Nanobody substitutions against a Hyphomicrobiales RNA polymerase sigma factor

The target was this RNA polymerase sigma factor sequence from Hyphomicrobiales: MTSETARRRFTELVLPHLDDAYSLARWLAGATDAEDIVQDACMRALKALEGTSVESPRAWLLSIVRNAAYTWLAKNRPHAVILAGGAEDAEAHPSALNTLAAPSPEASLIEAADHMSVTTAIDELPLPFKETLVMREVNGLCYRDIAEATGVPIGTVMSRLARARALLVSKLGTAQ

The starting binder was this nanobody: EVQLVESGGGLVQAGGSLRLSCVASGINISNHRLAWYRQPPGNERDWVATIFRKLTFYADSVKGRFTVSRDNAKNTLYLQMNSLEPEDTATYYCWDLESDIWGQGTLVTVSS

The two are predicted to dock like this:
């Protein structure tokens, strides 16, 4: 029966990842609209899965949340979408990307004690770098799952993480 | 000690209503993923409803008849059950995903 299938899909595919979905939506679109975005994304996910299976439920759900958040941003904060395009254009110019060294292990730390300044620094990142950092550091996705959720090659995920961490180090070093 | 304690179960006639409560102690459940499950006699435990922040989700069999809610001040999860049917007869459990703790259950019997 379809209700039994829907219950199993919810408990296996959505419920374990609801907090990850909320965290991503909150970082991408802000706390005010995050819950509506997640509710809509989860309902779309459940309908899309009637009769199909999912190999990587967390990454798959987060891709749907990401898409819902981008749709919301395109309608409500189009300037953020324009800035995301500018960041992607900078990636197409290797010399701009080559100005950043790979972050050291210490540079990737985000500590709870500095939550307010870290939160502001993450919030200010361009969307492609912010989403990649959040998926890695907040959601805990591996590189392959981030690549799947964002639709970019793993090499792009790695370069975006390096750039995001370098930007955070710069911002946190000047924030006092 | 972390505990979840359900109450409010009992015998009710078809078409009636019950409100189940689940009181948490030893943890603050305000931002937790919370769920109601039920186990009909001789059957497996079935998911009924979930609440996380303002997000609510329901099994199709109870949608429109059951409402899950939470009172953060009382650290309590509720399940309002209306238009009860004999098929709703089960032991009802609350579950906190973050701590992976279940209540002891409360029996609901719906007579025809």
């Amino acid at each position: 029966m379809t209700s039994e299938t829907a219950r199993r899909r919810f408990t296996e595919l959505v419920l374990p990842h609801l907090d990850d979905a909320y965290s991503l939506a909150r970082w991408l679109a802000g706390a005010t609209d995050a819950e509506d975005i997640v509710q809509d994304a989860c309902m779309r996910a459940l309908k899309a899965l009637e009769g199909t299976s999912v190999e990587s439920p967390r990454a798959w759900l987060l891709s749907i949340v990401r898409n819902a958040a981008y749709t919301w941003l395109a309608k409500n904060r189009p300037h953020a979408v324009i800035l995301a395009g500018g960041a992607e254009d900078a990636e197409a110019h290797p010399s701009a990307l080559n100005t950043l060294a790979a972050p050291s292990p210490e540079a990737s730390l985000i500590e709870a004690a500095d939550h307010m300044s870290v939160t502001t620094a993450i919030d200010e990142l361009p969307l492609p770098f912010k989403e990649t950092l959040v998926m890695r550091e907040v959601n805990g996705l591996c590189y392959r799952d981030i690549a799947e959720a964002t639709g970019v090659p793993i090499g792009t995920v790695m370069s975006r993480l390096a750039r995001a961490r370098a930007l955070l180090v710069s911002k946190l070093g000047t924030a006092q | 000690e972390v505990q979840l304690v359900e109450s409010g179960g009992g015998l009710v006639q078809a078409g009636g209503s019950l409100r189940l409560s689940c009181v948490a102690s030893g943890i603050n459940i305000s931002n937790h993923r919370l769920a109601w499950y039920r186990q009909p006699p001789g059957n497996e435990r079935d998911w009924v409803a979930t609440i996380f922040r303002k997000l609510t989700f329901y099994a199709d069999s109870v949608k429109g008849r059951f409402t899950v809610s939470r009172d953060n001040a009382k650290n309590t999860l509720y399940l309002q059950m209306n238009s009860l049917e004999p098929e709703d007869t089960a032991t009802y459990y609350c579950w906190d995903l973050e701590s992976d703790i279940w209540g002891q259950g409360t029996l609901v019997t719906v007579s025809s």

Residues are numbered sequentially along each chain, without an antibody numbering scheme. Every structure and outcome here was computed from models of the binding interface, and none was measured.

The site was mostly helical. Target F10, L15, L18, Y22, V38 and C42 offered hydrophobic surface, bordered by polar R7, T11, D19, E35 and Q39 and a short loop at P16 and H17. From the nanobody's CDR1, R33 reached target D19 and the backbone of L15 and P16. CDR2 lay across the helices, with F52 and R53 near target Y22, K54 and L55 near E35, and F57 near F10. Framework W47 covered target R7, F10 and T11. The starting design served as the first lead.

Candidate 1 combined R33->Q, K54->G and F57->H, and predicted binding was greatly reduced. No reliable placement emerged, so the new contacts could not be read. Glutamine lacked the charge that had paired R33 with target D19, histidine was more polar than the ring that had rested on target F10, L18, Q39 and C42, and glycine removed a side chain from beside target E35. The blame could not be divided among them.

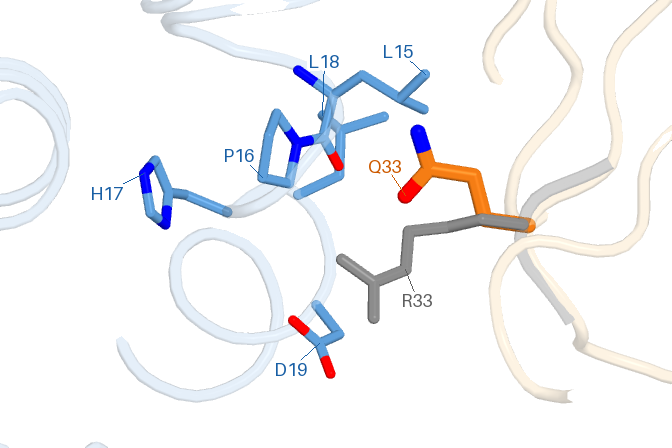
Binder R33->Q, laid onto the earlier pose near target L15, P16 and D19, with the old side chain gray, the new one orange and target residues blue. Dashes in these pictures mark polar contacts in a single prediction; the text follows the consensus of the predictions, so the two can differ.

Candidate 2 carried R33->K and S99->T, which left predicted binding essentially unchanged. Lysine kept the salt bridge to target D19 and the hydrogen bond to the P16 backbone, though not the one to L15. Binder W47 and F57 picked up contact with target L15, while position 99 in CDR3 had no consistent partner before or after. Lysine seemed a workable stand-in for arginine, but neither substitution was kept.

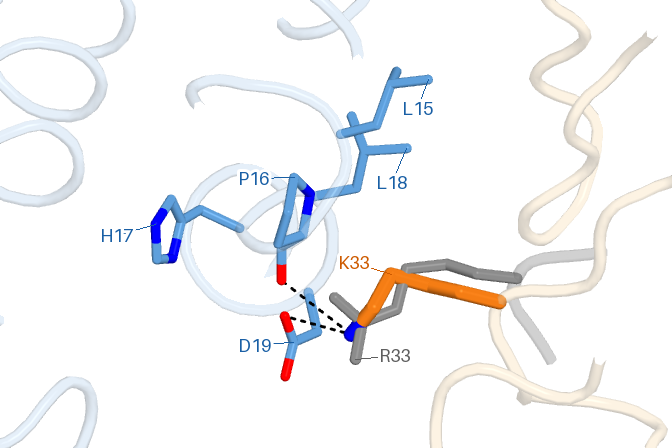
Binder R33->K beside target L15, P16 and D19.

Candidate 3 made the single substitution F52->L, and predicted binding was sharply reduced. The phenylalanine in CDR2 had lain against target L18, D19 and Y22, and with leucine the model could not settle on a pose. Since both residues are hydrophobic, the ring's size and flat face probably mattered.

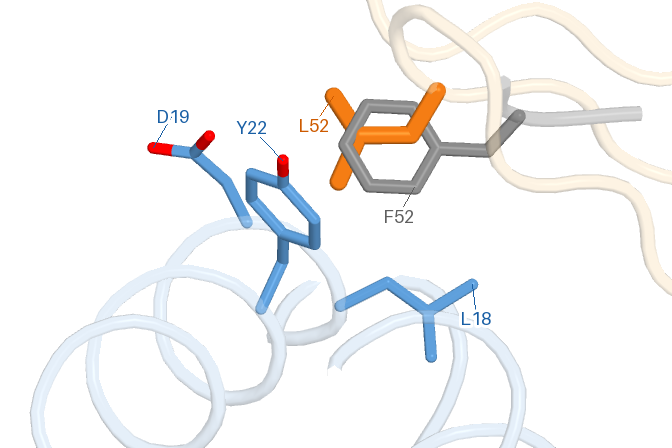
Binder F52->L with target L18, D19 and Y22.

Candidate 4 brought together R33->K, K54->G and L55->M. Predicted binding improved. K33 again engaged target D19 and the P16 backbone, and binder W47 and F57 again reached target L15, while binder A59 drew away from R7. Where K54 had leaned on target E35, G54 hydrogen-bonded to it through the backbone. M55 retained leucine's contacts with target E35 and V38, but not Q39. Given candidate 2, the CDR2 changes were the likelier source of the gain, though neither was tested alone. This became the current lead.

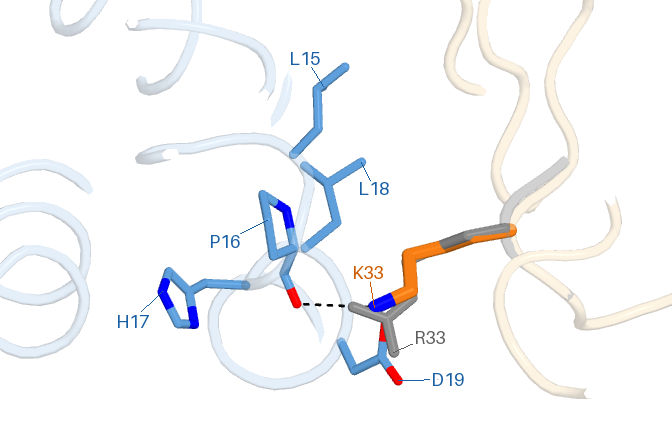
Binder R33->K near target P16 and D19.

Candidate 5 introduced R53->Y in CDR2, which greatly reduced predicted binding. Arginine had rested against target Y22. Tyrosine did so too and also touched target E35, while binder M55 gained contact with Y22. The added contacts did not explain the loss. One possibility was that arginine's positive charge suited an aromatic ring flanked by acidic residues.

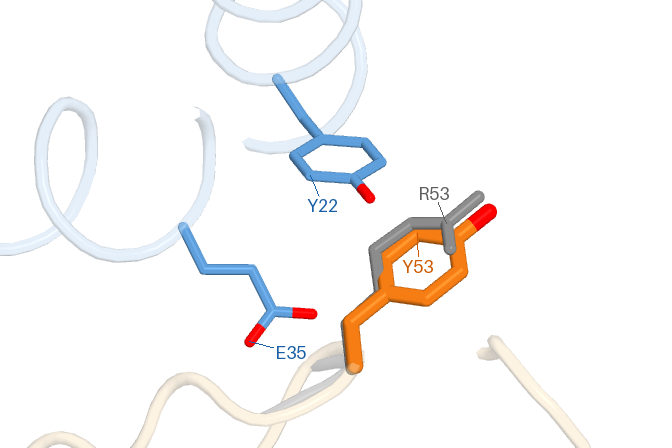
Binder R53->Y with target Y22 and E35.

Candidate 6 placed L97->Y in CDR3, and predicted binding was improved. Leucine had made no lasting contact, whereas tyrosine reached target L15, plausibly extending the cover over that hydrophobic side chain. Binder M55 also met target Q39, and a salt bridge between binder D46 and target R7 disappeared. Y97 was carried forward in the new lead.

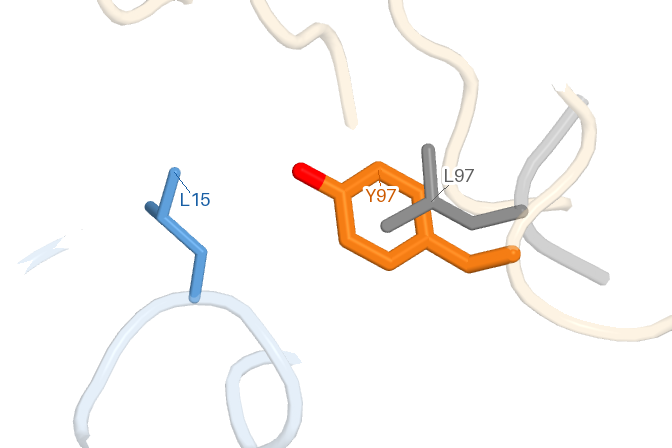
Binder L97->Y beside target L15.

Candidate 7 paired K33->M with Y58->E, and a large reduction in predicted binding followed. The binder had no dependable pose. Methionine resembles lysine in length but could offer neither the salt bridge to target D19 nor the hydrogen bond to the P16 backbone. Y58 in CDR2 had only grazed target R7, so position 33 was the stronger suspect, although the two were not separated.

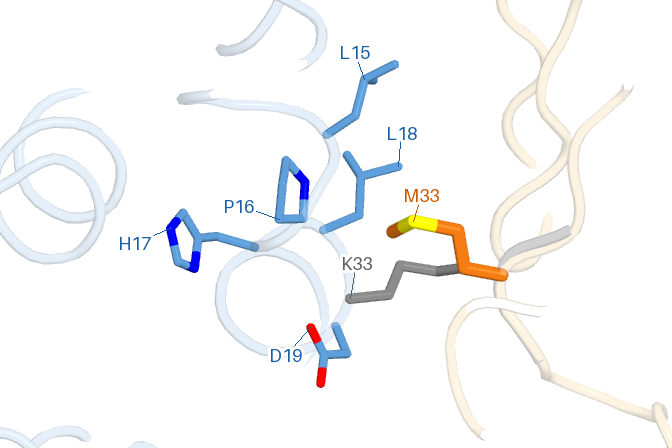
Binder K33->M, laid onto the earlier pose near target P16 and D19.

Candidate 8 contained G54->D, T56->D and Y97->W. Together they reduced predicted binding substantially. D54 put a negative charge next to target E35, where glycine had made a backbone hydrogen bond, so repulsion was a likely contributor. D56 kept threonine's backbone bond to target Q39 and bonded through its side chain as well, and W97 touched target P16 in addition to L15. Meanwhile binder K33 lost its bond to target P16, and binder W47 shifted from target T11 and L15 toward F10. Tryptophan's own effect remained unknown.

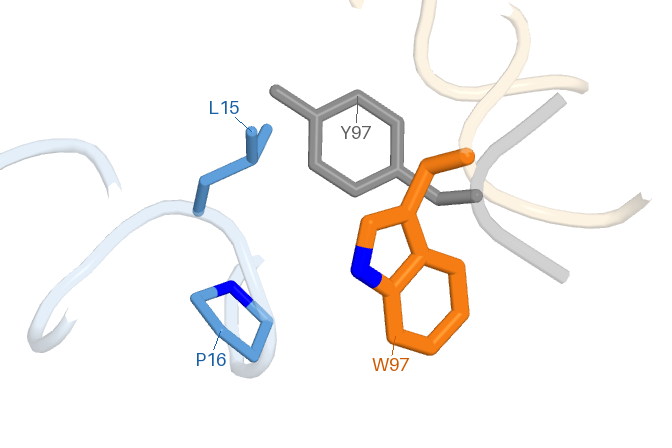
Binder Y97->W with target L15 and P16.

Candidate 9 changed CDR1 with N28->T and H32->R, and this improved predicted binding. Neither position contacted the target consistently, before or after. The visible difference was that neighboring binder K33 gained a hydrogen bond to the target L15 backbone. The pair may have adjusted the loop's shape, but the contacts offered no direct explanation. Both substitutions entered the current lead.

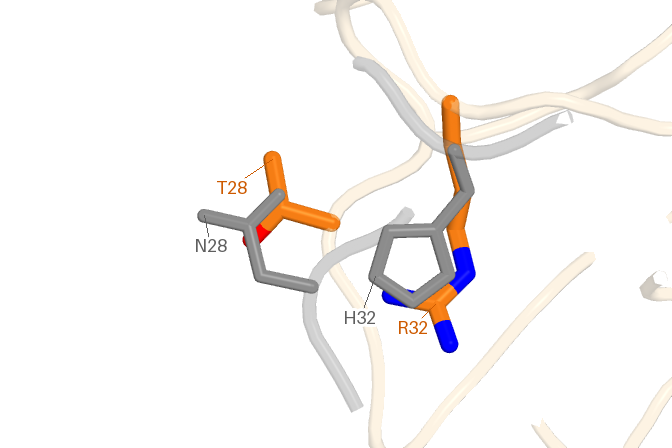
Binder N28->T and H32->R, with no target residue close enough to be drawn.

Candidate 10 altered CDR2 with R53->F, G54->S and F57->L. Predicted binding was strongly reduced, and the nanobody moved to a different site. F53 met target V138 in place of Y22, S54 bonded to target E137 in place of E35, and L57 lay against target R165, L168 and V169, having left F10, L15, L18 and C42. The move suggested that the altered loop no longer fitted the original surface well.

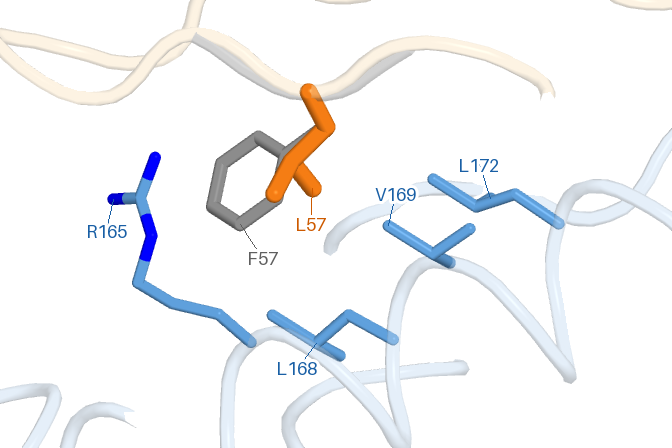
Binder F57->L, with the old binder laid onto the new pose, near target R165, L168, V169 and L172.

Candidate 11 carried K33->W and G54->Y, with predicted binding heavily reduced. No trustworthy complex was obtained. Tryptophan could not replace lysine's salt bridge to target D19 and was a bulky substitute beside the L15 and P16 backbone. Tyrosine added a large ring where glycine had bonded to target E35. Either could have disrupted the fit.

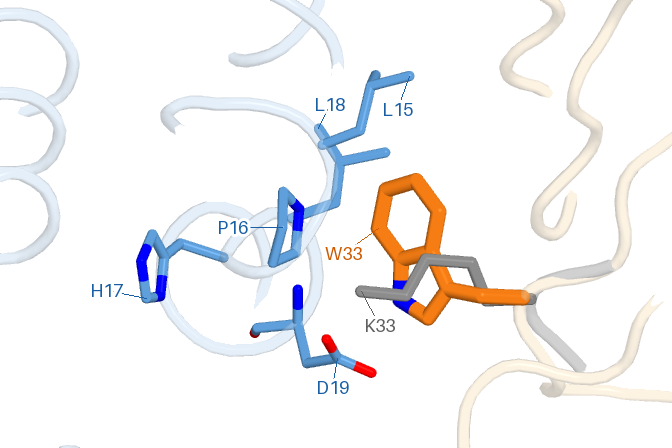
Binder K33->W, laid onto the earlier pose near target L15, P16 and D19.

Candidate 12 made only Y97->I, and predicted binding was reduced by a wide margin. Isoleucine did not hold tyrosine's contact with target L15. Binder F57 also lost target L15 and binder M55 lost target Q39, although the salt bridge from binder D46 to target R7 returned. The shorter, branched side chain apparently lacked the ring's reach.

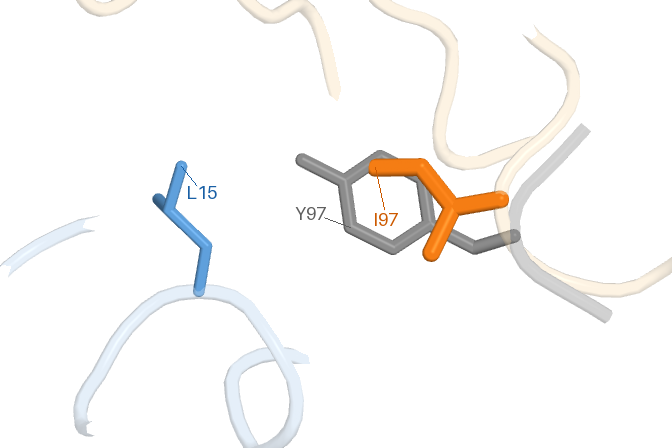
Binder Y97->I near target L15.

Candidate 13 joined A59->V to Y97->L, and predicted binding was again much reduced. Valine in CDR2 pressed against target R7, which alanine had only brushed. Leucine still touched target L15 this time, so a missing contact was not the explanation. The result agreed with the preference for tyrosine in candidate 6, though valine could have contributed.

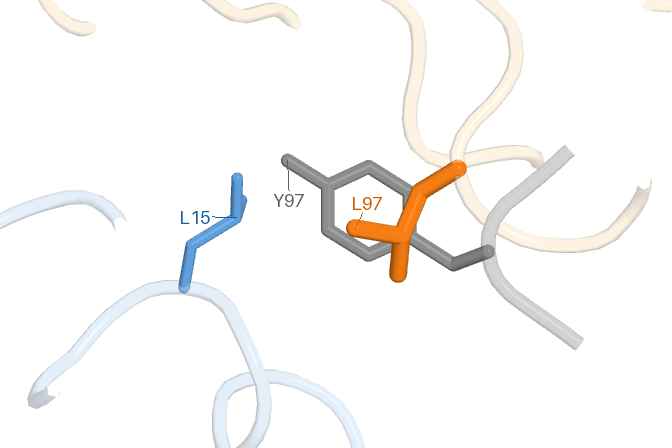
Binder Y97->L beside target L15.

Candidate 14 combined K33->R, R53->L and G54->K, which reduced predicted binding. R33 preserved the bonds to target D19 and the L15 and P16 backbone. L53 kept contact with target Y22 and added E35, while K54 retained the backbone bond to E35 and laid its side chain there too. Binder W47 and F57, however, both left target L15, and new contacts from binder D46 to target R7 and binder T50 to target F10 did not compensate. No single substitution could be held responsible.

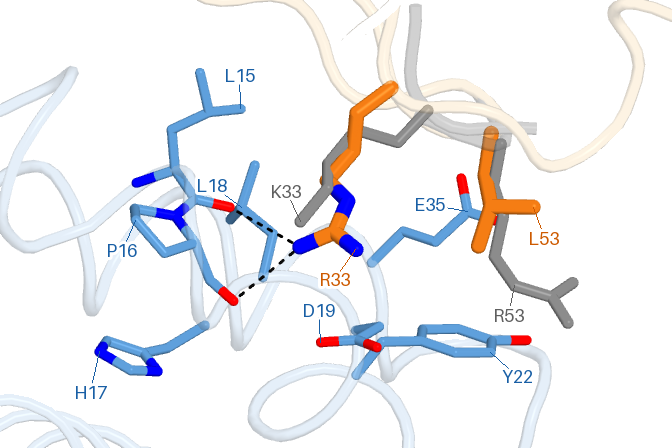
Binder K33->R and R53->L with target L15, P16, D19, Y22 and E35.

Candidate 15 had F57->M alone. The reduction in predicted binding was large. Methionine still touched target L18 and C42 but gave up F10 and L15. Binder W47 also lost target T11 and L15, and binder K33 lost its bond to target P16, despite some new contacts at target R7 and T11. A flexible chain seemed unable to span this hydrophobic patch as the ring had.

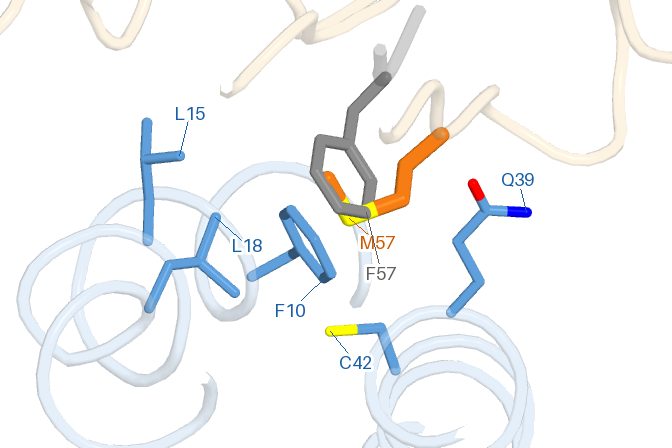
Binder F57->M among target F10, L15, L18, Q39 and C42.

Candidate 16 removed one methyl group with T50->S, and predicted binding was greatly reduced. Both residues made only glancing contact with target L15, and the one other change was the return of the salt bridge between binder D46 and target R7. The contacts did not account for the result. Threonine may have helped support the neighboring CDR2 side chains.

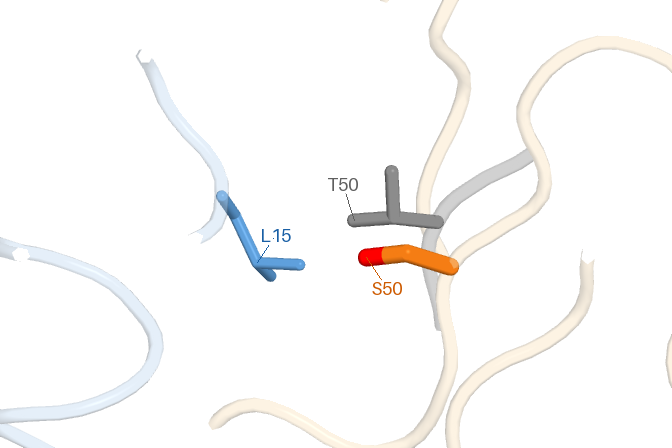
Binder T50->S near target L15.

Candidate 9 was the best design overall, carrying N28->T, H32->R, R33->K, K54->G, L55->M and L97->Y. Its predicted binding was greatly improved over the start, and its interface was modelled with confidence.

Its sequence was: EVQLVESGGGLVQAGGSLRLSCVASGITISNRKLAWYRQPPGNERDWVATIFRGMTFYADSVKGRFTVSRDNAKNTLYLQMNSLEPEDTATYYCWDYESDIWGQGTLVTVSS

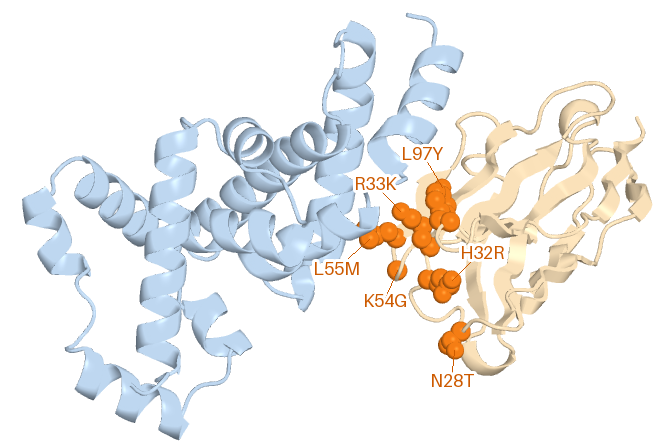
The whole final complex, with the target pale blue, the binder pale orange and the side chains that differ from the start as orange spheres.

The predictions favored a binder that covered this target's hydrophobic surface with aromatic rings: F52 over target L18 and Y22, F57 across F10, L15, L18 and C42, and Y97 against L15. Binder W47 also covered target L15, though it was never varied. Position 33 appeared to need lysine or arginine to pair with target D19 and bond to the backbone around P16. Arginine was favored at binder position 53, beside target Y22. The binder's G54 with M55 suited the edge at target E35 and V38, and its T28 with R32 helped as a pair, apparently indirectly.

The predictions argued against aliphatic replacements for the rings at binder positions 52, 57 and 97, and against trimming T50. With less certainty, because these changes came in combinations, they also disfavored an uncharged residue at 33 and an acid at 54 next to target E35. The salt bridge from binder D46 to target R7 did not appear worth pursuing, as it repeatedly accompanied weaker predicted binding.